Student: The target is [ribosomal protein bS18]-alanine N-acetyltransferase, from candidate bacterial phyla. Its site combines strands and loops rich in aromatic residues with helices bearing glutamates.

Target sequence: MRSRDLDEVVAIERASFTLPWSRGAFLYEMEQNRVARCFVVREDARVVGYVCVWEIGDEVHITNIAVHPDCRQRGIGRMLLSTVLDDARGRRLRIVGLEVRPSNREALPLYESFGFKVVGRRKGYYYDTGEDALVMELKLEEATADGGGGNRRPR

Starting minibinder, 64 residues: MSDEHMEKVVRGTVAYLRVQGFDDVADEFDAYMQEVRRDPELRREFKENALEILREVFQVLFPR

Predicted starting complex, target first:
Amino acid sequence: MRSRDLDEVVAIERASFTLPWSRGAFLYEMEQNRVARCFVVREDARVVGYVCVWEIGDEVHITNIAVHPDCRQRGIGRMLLSTVLDDARGRRLRIVGLEVRPSNREALPLYESFGFKVVGRRKGYYYDTGEDALVMELKLEEATADGGGGNRRPR
Amino acid sequence: MSDEHMEKVVRGTVAYLRVQGFDDVADEFDAYMQEVRRDPELRREFKENALEILREVFQVLFPR
Repeated sequence: MRSRDLDEVVAIERASFTLPWSRGAFLYEMEQNRVARCFVVREDARVVGYVCVWEIGDEVHITNIAVHPDCRQRGIGRMLLSTVLDDARGRRLRIVGLEVRPSNREALPLYESFGFKVVGRRKGYYYDTGEDALVMELKLEEATADGGGGNRRPR
Repeated sequence: MSDEHMEKVVRGTVAYLRVQGFDDVADEFDAYMQEVRRDPELRREFKENALEILREVFQVLFPR
């Protein structure tokens, strides 16, 4: 994510959430927050989705993820999650975690398809509806051998 | 978690709360972290349970 993306990112944010992040919040995450990383997916130079994460110890927490409303059902959410998982593996992090609404019919199947599992529930987490949050986690495997390099096995 | 990484998480949390207009929550969290810095036992507990502790703040920040 770059400063040039912010107009498009903020537009997606406002279309996607009842409590959208401000432009200043995205700018802080990108430029000042040393534990945050923000990624975009572009099609034809247009931003079609974004994901923001915090690194907390050996865990990555997804703080924000959205796909442009007109671009849903085209695998962009999968591309964003794959980007986060690749980043976390490259940093040798142990877990990817998030909170999600039980009512989120688009996100839950997507997270489950990646192997995220419900590990907890936070009562009344969403103030607007009174919904609980599902706490979901994906445990990252240790690095596996490929055909090009040395194989390092866990002991 | 190193002390350096803990401080990055704390700085990011406090600053993000203030950018979003939650100054009272930012002040409470900053005060809590002053106690954590002074007490080796609290510091160990924070480092071991950081995500669980921060999830109460995430409820304010990231209700997605």

How do they meet?

Tutor: The binder uses its first and third helices and both chain ends. Every structure and change in binding here is computed, and none is measured.

Student: What does the binder swap R64E do? This tail arginine forms a salt bridge with target E13, rests on F17, and hydrogen-bonds to N64 and the L19 backbone.

Tutor: It brings a large predicted loss, with no reliable pose. Reversing the charge probably turns attraction to target E13 into repulsion. The start remains the baseline, the best design so far, on which each candidate is built.

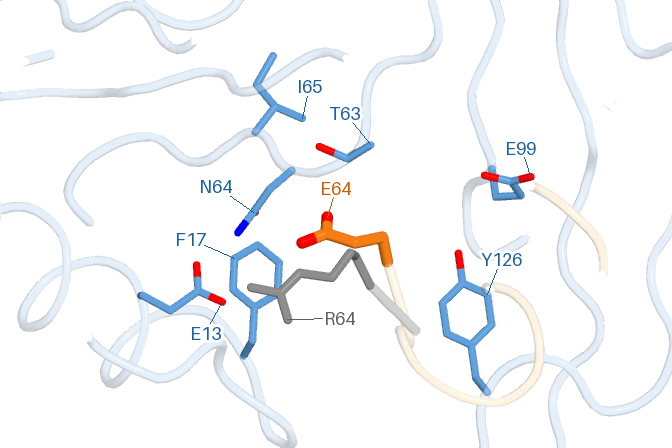
R64E near target E13, F17 and N64, with the old side chain gray, the new one orange and target residues blue. The close-ups each come from a single predicted structure, whose polar contacts are dashed; the text counts only contacts that most of the models share.

Student: And Q20Y, in helix 1? The glutamine only grazes target W21, S22 and A25.

Tutor: The predicted loss is large, and the binder's placement is uncertain. There may be too little room for a ring.

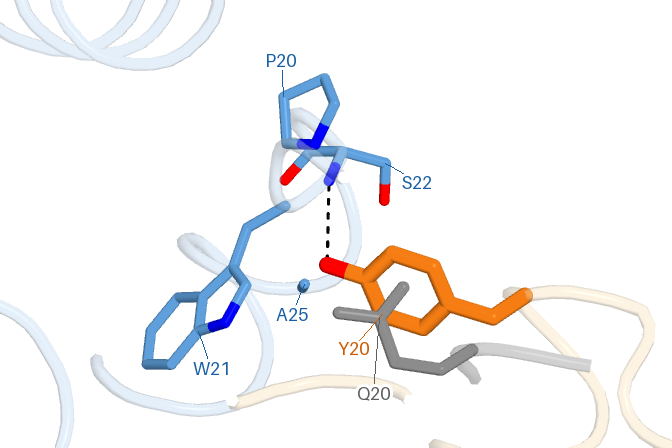
Q20Y beside target W21, S22 and A25.

Student: In helix 3, L54 lies against target I56. How does L54F fare?

Tutor: It gives a predicted loss, without a dependable pose. Both side chains are hydrophobic, so shape or size is the likely problem.

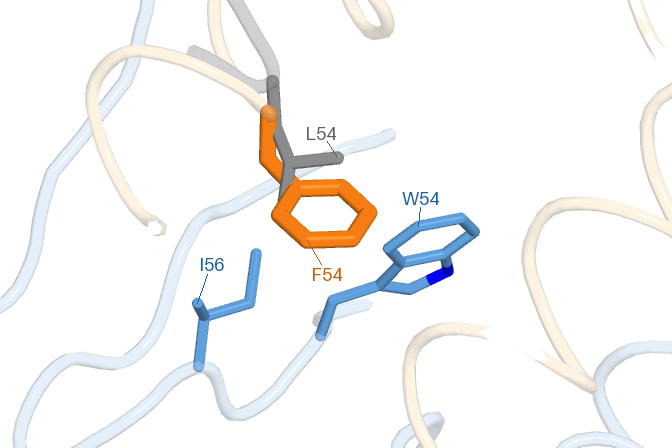
L54F with target W54 and I56.

Student: What about A15F+Q20S? In helix 1, A15 touches target Y28, while binder Q20 has only its glancing contacts.

Tutor: Together they cause a large predicted loss and leave the pose unresolved. Phenylalanine might crowd target Y28, but the swaps' effects cannot be separated.

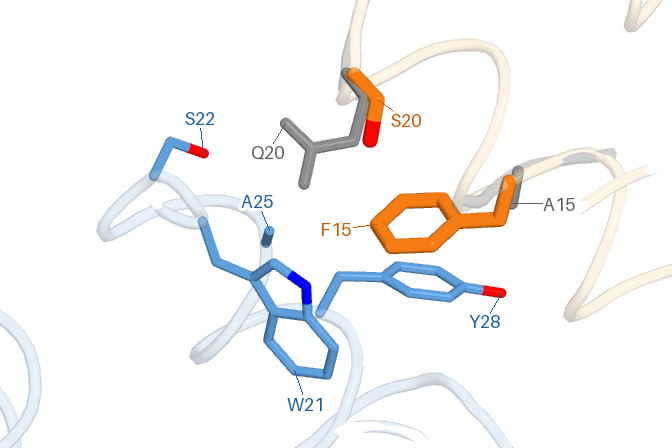
A15F+Q20S laid onto the earlier design's pose, near target W21, A25 and Y28.

Student: R11, also in helix 1, hardly reaches target Y28. Does R11V matter?

Tutor: Predicted binding is about unchanged, so the baseline stays. Valine also just brushes Y28, and binder R64 adds contact with target W21. The arginine at 11 seems to contribute little.

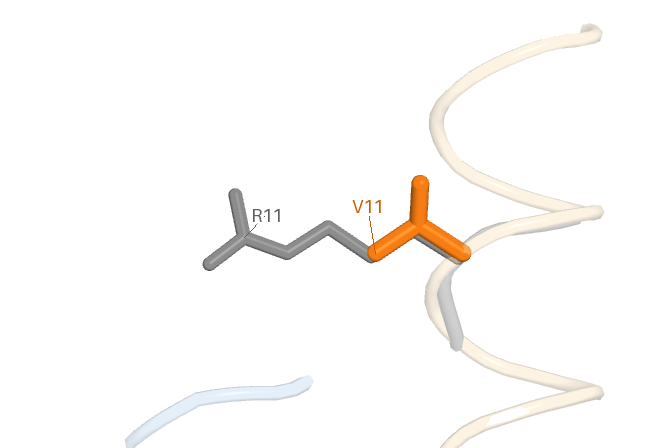
R11V, with no target residue close enough to be drawn.

Student: What happens with P63V? This tail proline sits against target Y126.

Tutor: A large predicted loss follows, with no trustworthy pose. Proline restricts the backbone and may hold the neighboring binder residues F62 and R64 in place.

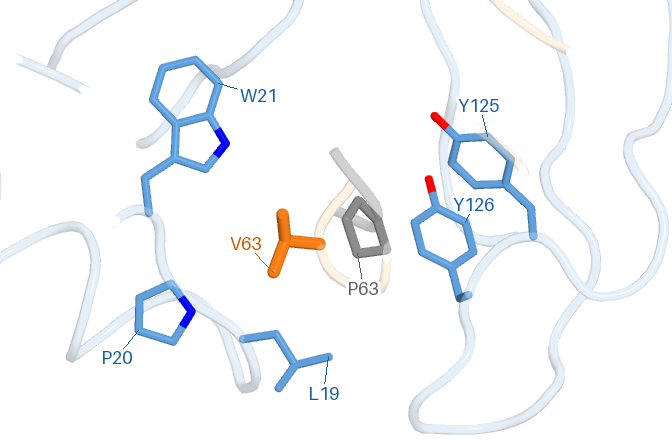
P63V near target L19, W21 and Y126.

Student: At the other end, M1 contacts target I56 and G57. What of M1H?

Tutor: That candidate shows a large predicted loss and cannot be placed reliably. Flexible, nonpolar methionine may fit against I56 better than a polar ring does.

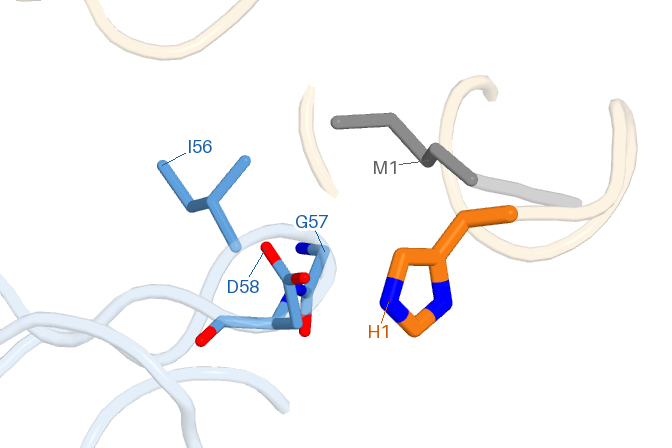
M1H beside target I56 and G57.

Student: And V9K+F62N? V9 in helix 1 skims target V35, E55 and I56, while the tail's F62 nestles against target W21, W54 and T63.

Tutor: The pair produces a large predicted loss, and no clear pose emerges. Removing a ring from between tryptophans is plausibly costly, though the lysine could also be responsible.

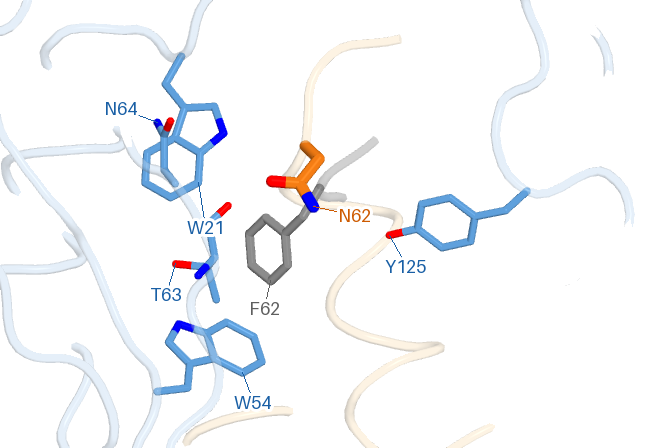
F62N among target W21, W54 and T63.

Student: How about A15G, which removes the methyl group touching target Y28?

Tutor: It yields a large predicted gain and becomes the baseline. Glycine scarcely meets Y28, but binder R11 gains a backbone hydrogen bond with that tyrosine. Although glycine usually destabilizes helices, here it may allow a closer approach, which also fits the loss in the candidate containing A15F.

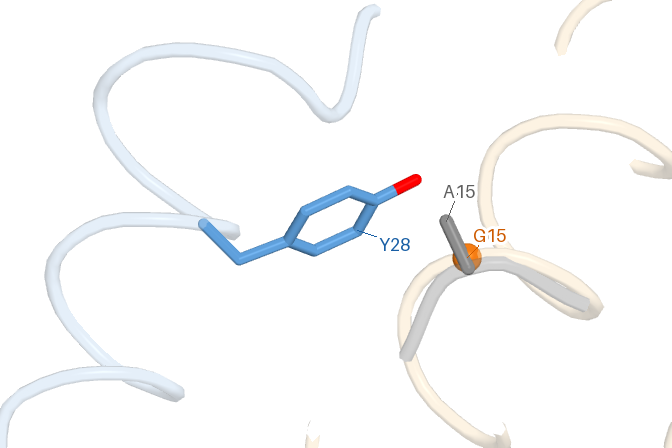
A15G beside target Y28.

Student: What does R11F+R64V do? R11 has that backbone bond, and R64 now reaches target P20, W21, R101 and Y126 as well as E13, F17 and L19.

Tutor: The result is a predicted loss. F11 keeps the bond, but V64 retains only a backbone hydrogen bond with target R101, and binder Y16, F58 and F62 each shed a contact. The missing tail arginine is the likelier cause, though it isn't isolated.

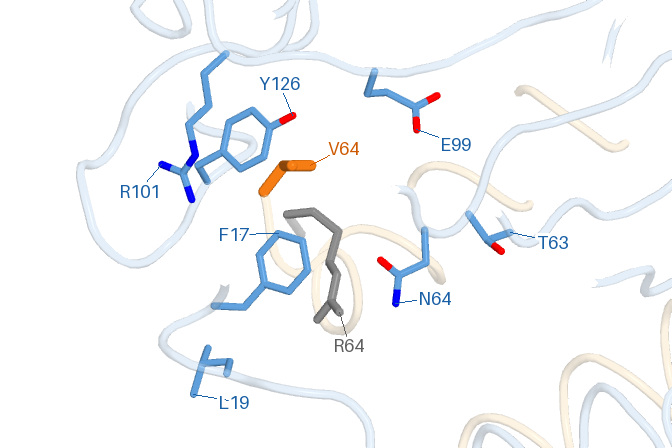
R64V near target F17, R101 and Y126.

Student: And V9R+R64V, replacing that same arginine and the valine lying loosely by target V35, E55 and I56?

Tutor: Here the predicted loss is large, with no settled pose. Both candidates with a long, positive side chain at 9 fare poorly, hinting at crowding, but each carries another swap.

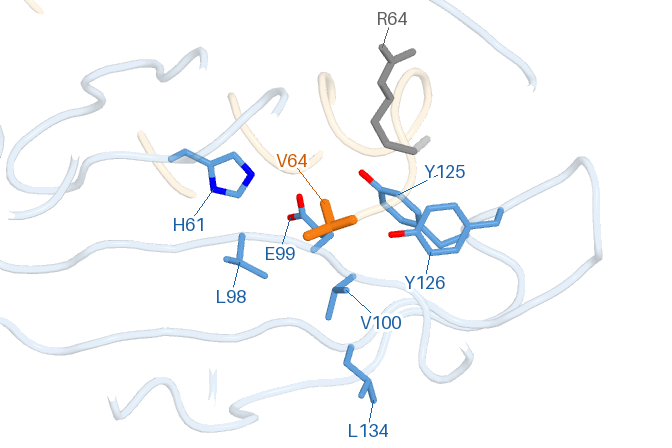
R64V laid onto the earlier design's pose, near target E99, Y125 and Y126.

Student: Q59 in helix 3 leans on target Y125 and hydrogen-bonds to the G124 and Y125 backbone. What about Q59R?

Tutor: Predicted binding holds level, and the swap isn't kept. Arginine preserves those contacts and adds others, including a hydrogen bond to target Y127, with no evident benefit.

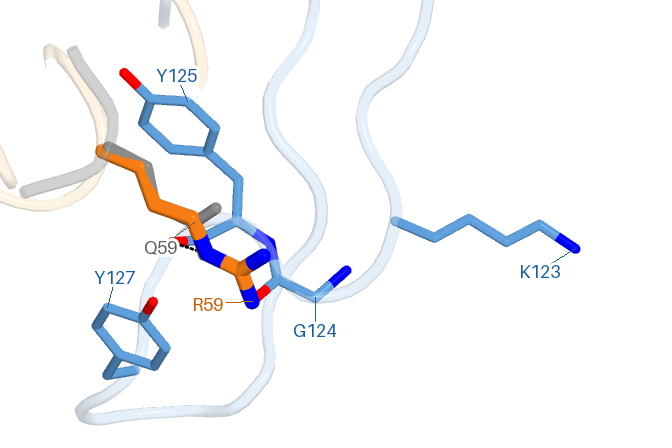
Q59R with target G124, Y125 and Y127.

Student: Y16 in helix 1 hydrogen-bonds to target W21 and also touches A25, Y28, E29 and W54. How does Y16R fare?

Tutor: A large predicted gain makes it the new baseline. Arginine still lies against target W21, Y28 and W54, and forms a salt bridge with E29. Its long chain and flat, positive tip probably suit an aromatic patch bordered by an acid.

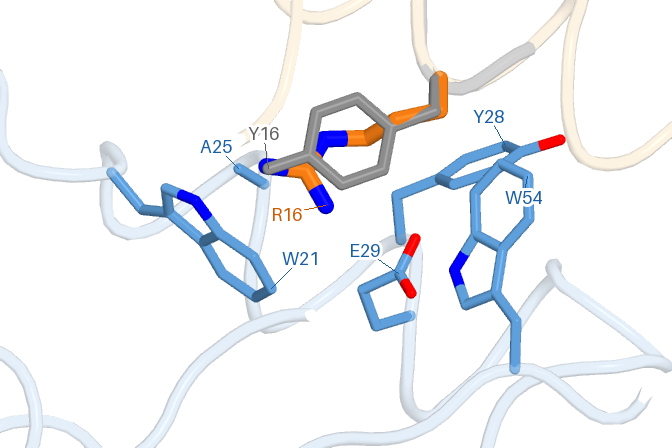
Y16R among target W21, Y28, E29 and W54.

Student: What about R11E+L51V? R11 has its backbone bond with target Y28, and L51 in helix 3 contacts target I56, E59 and H61.

Tutor: This is a predicted gain, and both swaps join the baseline. E11 keeps the bond and adds a salt bridge with target R34, while V51 touches target I56 and E59 but no longer H61. The new charge pair may explain it, though neither swap is tested alone.

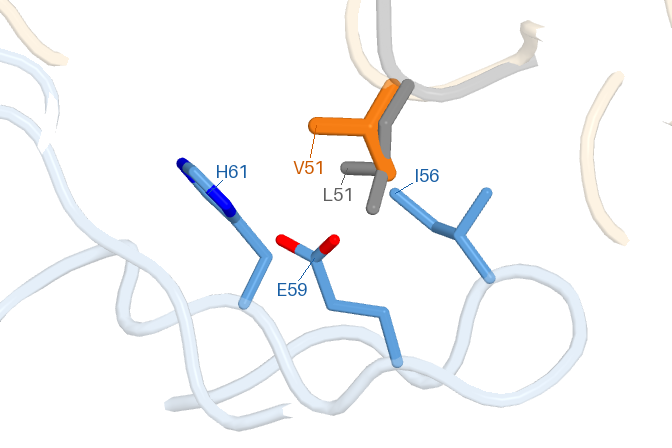
L51V beside target I56, E59 and H61.

Student: And R55P? This helix 3 arginine pairs with target E99 and lies against V135 and the similarly charged R122.

Tutor: It leads to a large predicted loss. Proline touches only target R122, and neighboring contacts shift. It removes the salt bridge and, lacking a backbone NH, probably distorts the helix.

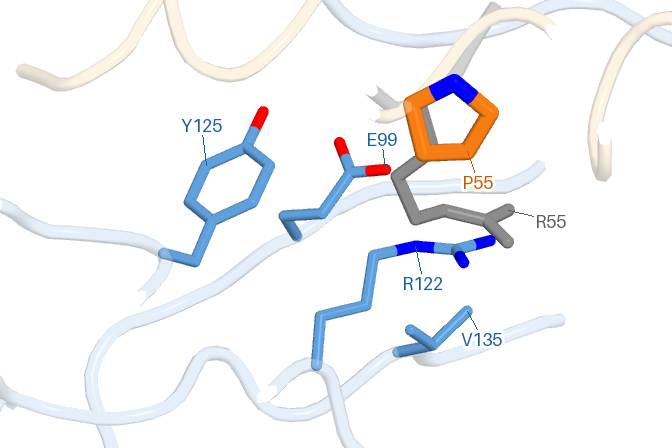
R55P near target E99, R122 and V135.

Student: F58, further along, rests on target W54, I56 and H61 and has a backbone hydrogen bond with Y125. What does F58L do?

Tutor: There is a predicted loss. Leucine keeps only the contact with target W54, suggesting that it takes the broader ring to span these strands.

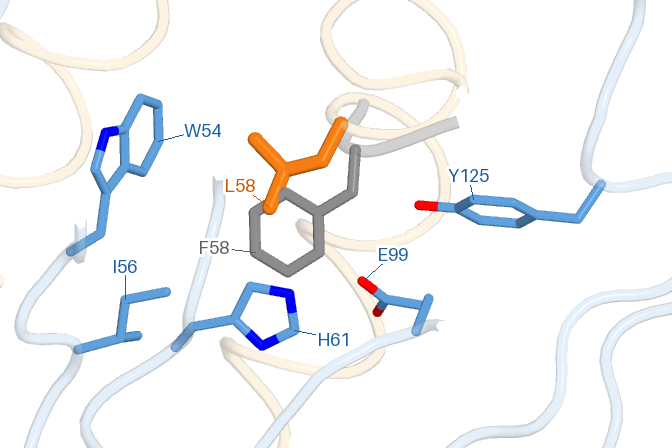
F58L with target W54, I56 and H61.

Student: Binder Q59 now touches and hydrogen-bonds to target Y125 and Y127. How about Q59V?

Tutor: The prediction barely moves, and the baseline stands. Valine contacts target Y125 without those bonds. Taken with Q59R, this suggests a tolerant position.

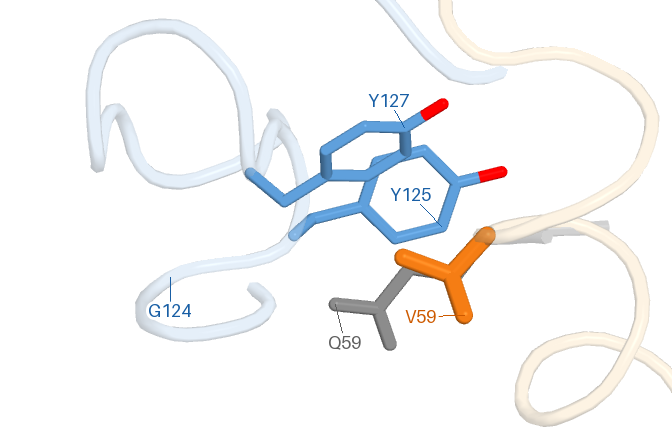
Q59V beside target Y125 and Y127.

Student: E52 in helix 3 makes a salt bridge with target R122. What happens with E52K?

Tutor: Predicted binding is much the same, so the swap is not carried forward. Lysine makes no lasting target contact. The contacts don't explain why losing the bridge costs so little.

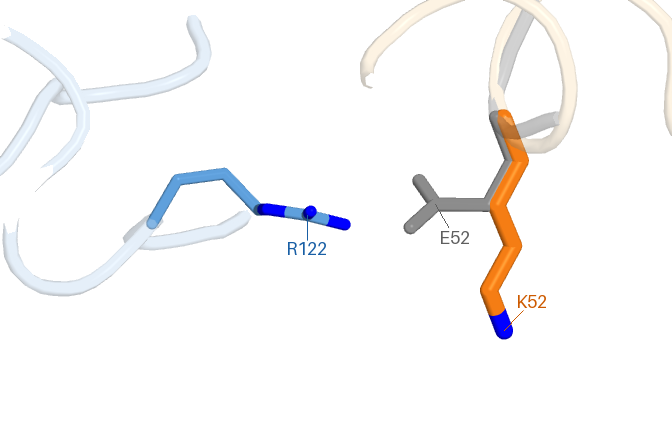
E52K near target R122.

Student: Which design comes out best overall?

Tutor: The one carrying R11E+A15G+Y16R+L51V, a large predicted gain over the start.

Its sequence: MSDEHMEKVVEGTVGRLRVQGFDDVADEFDAYMQEVRRDPELRREFKENAVEILREVFQVLFPR

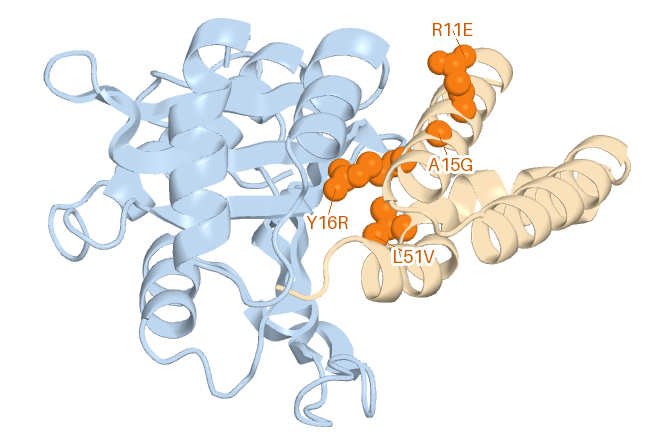
The whole final complex, with the target pale blue, the binder pale orange and side chains that differ from the start as orange spheres.

Student: So what does this target want from a binder?

Tutor: In helix 1, the predictions favor glycine at 15 beside target Y28, and arginine at 16 reaching target E29 across the aromatic patch. Glutamate at 11, facing target R34, is favored together with valine at 51.

In helix 3, they favor leucine at 54 against target I56, arginine at 55 by target E99, and phenylalanine at 58 across target W54, I56 and H61. At the ends, they favor methionine at 1, proline at 63 and arginine at 64 near target E13. Phenylalanine at 62 probably matters too, though that evidence comes from a paired swap.

Binder positions 52 and 59 tolerate the swaps tried. The predictions argue against an acid at 64, proline at 55, a larger ring at 20 and phenylalanine at 54. Less certainly, they also disfavor bulk at 15 and a long, positive side chain at 9.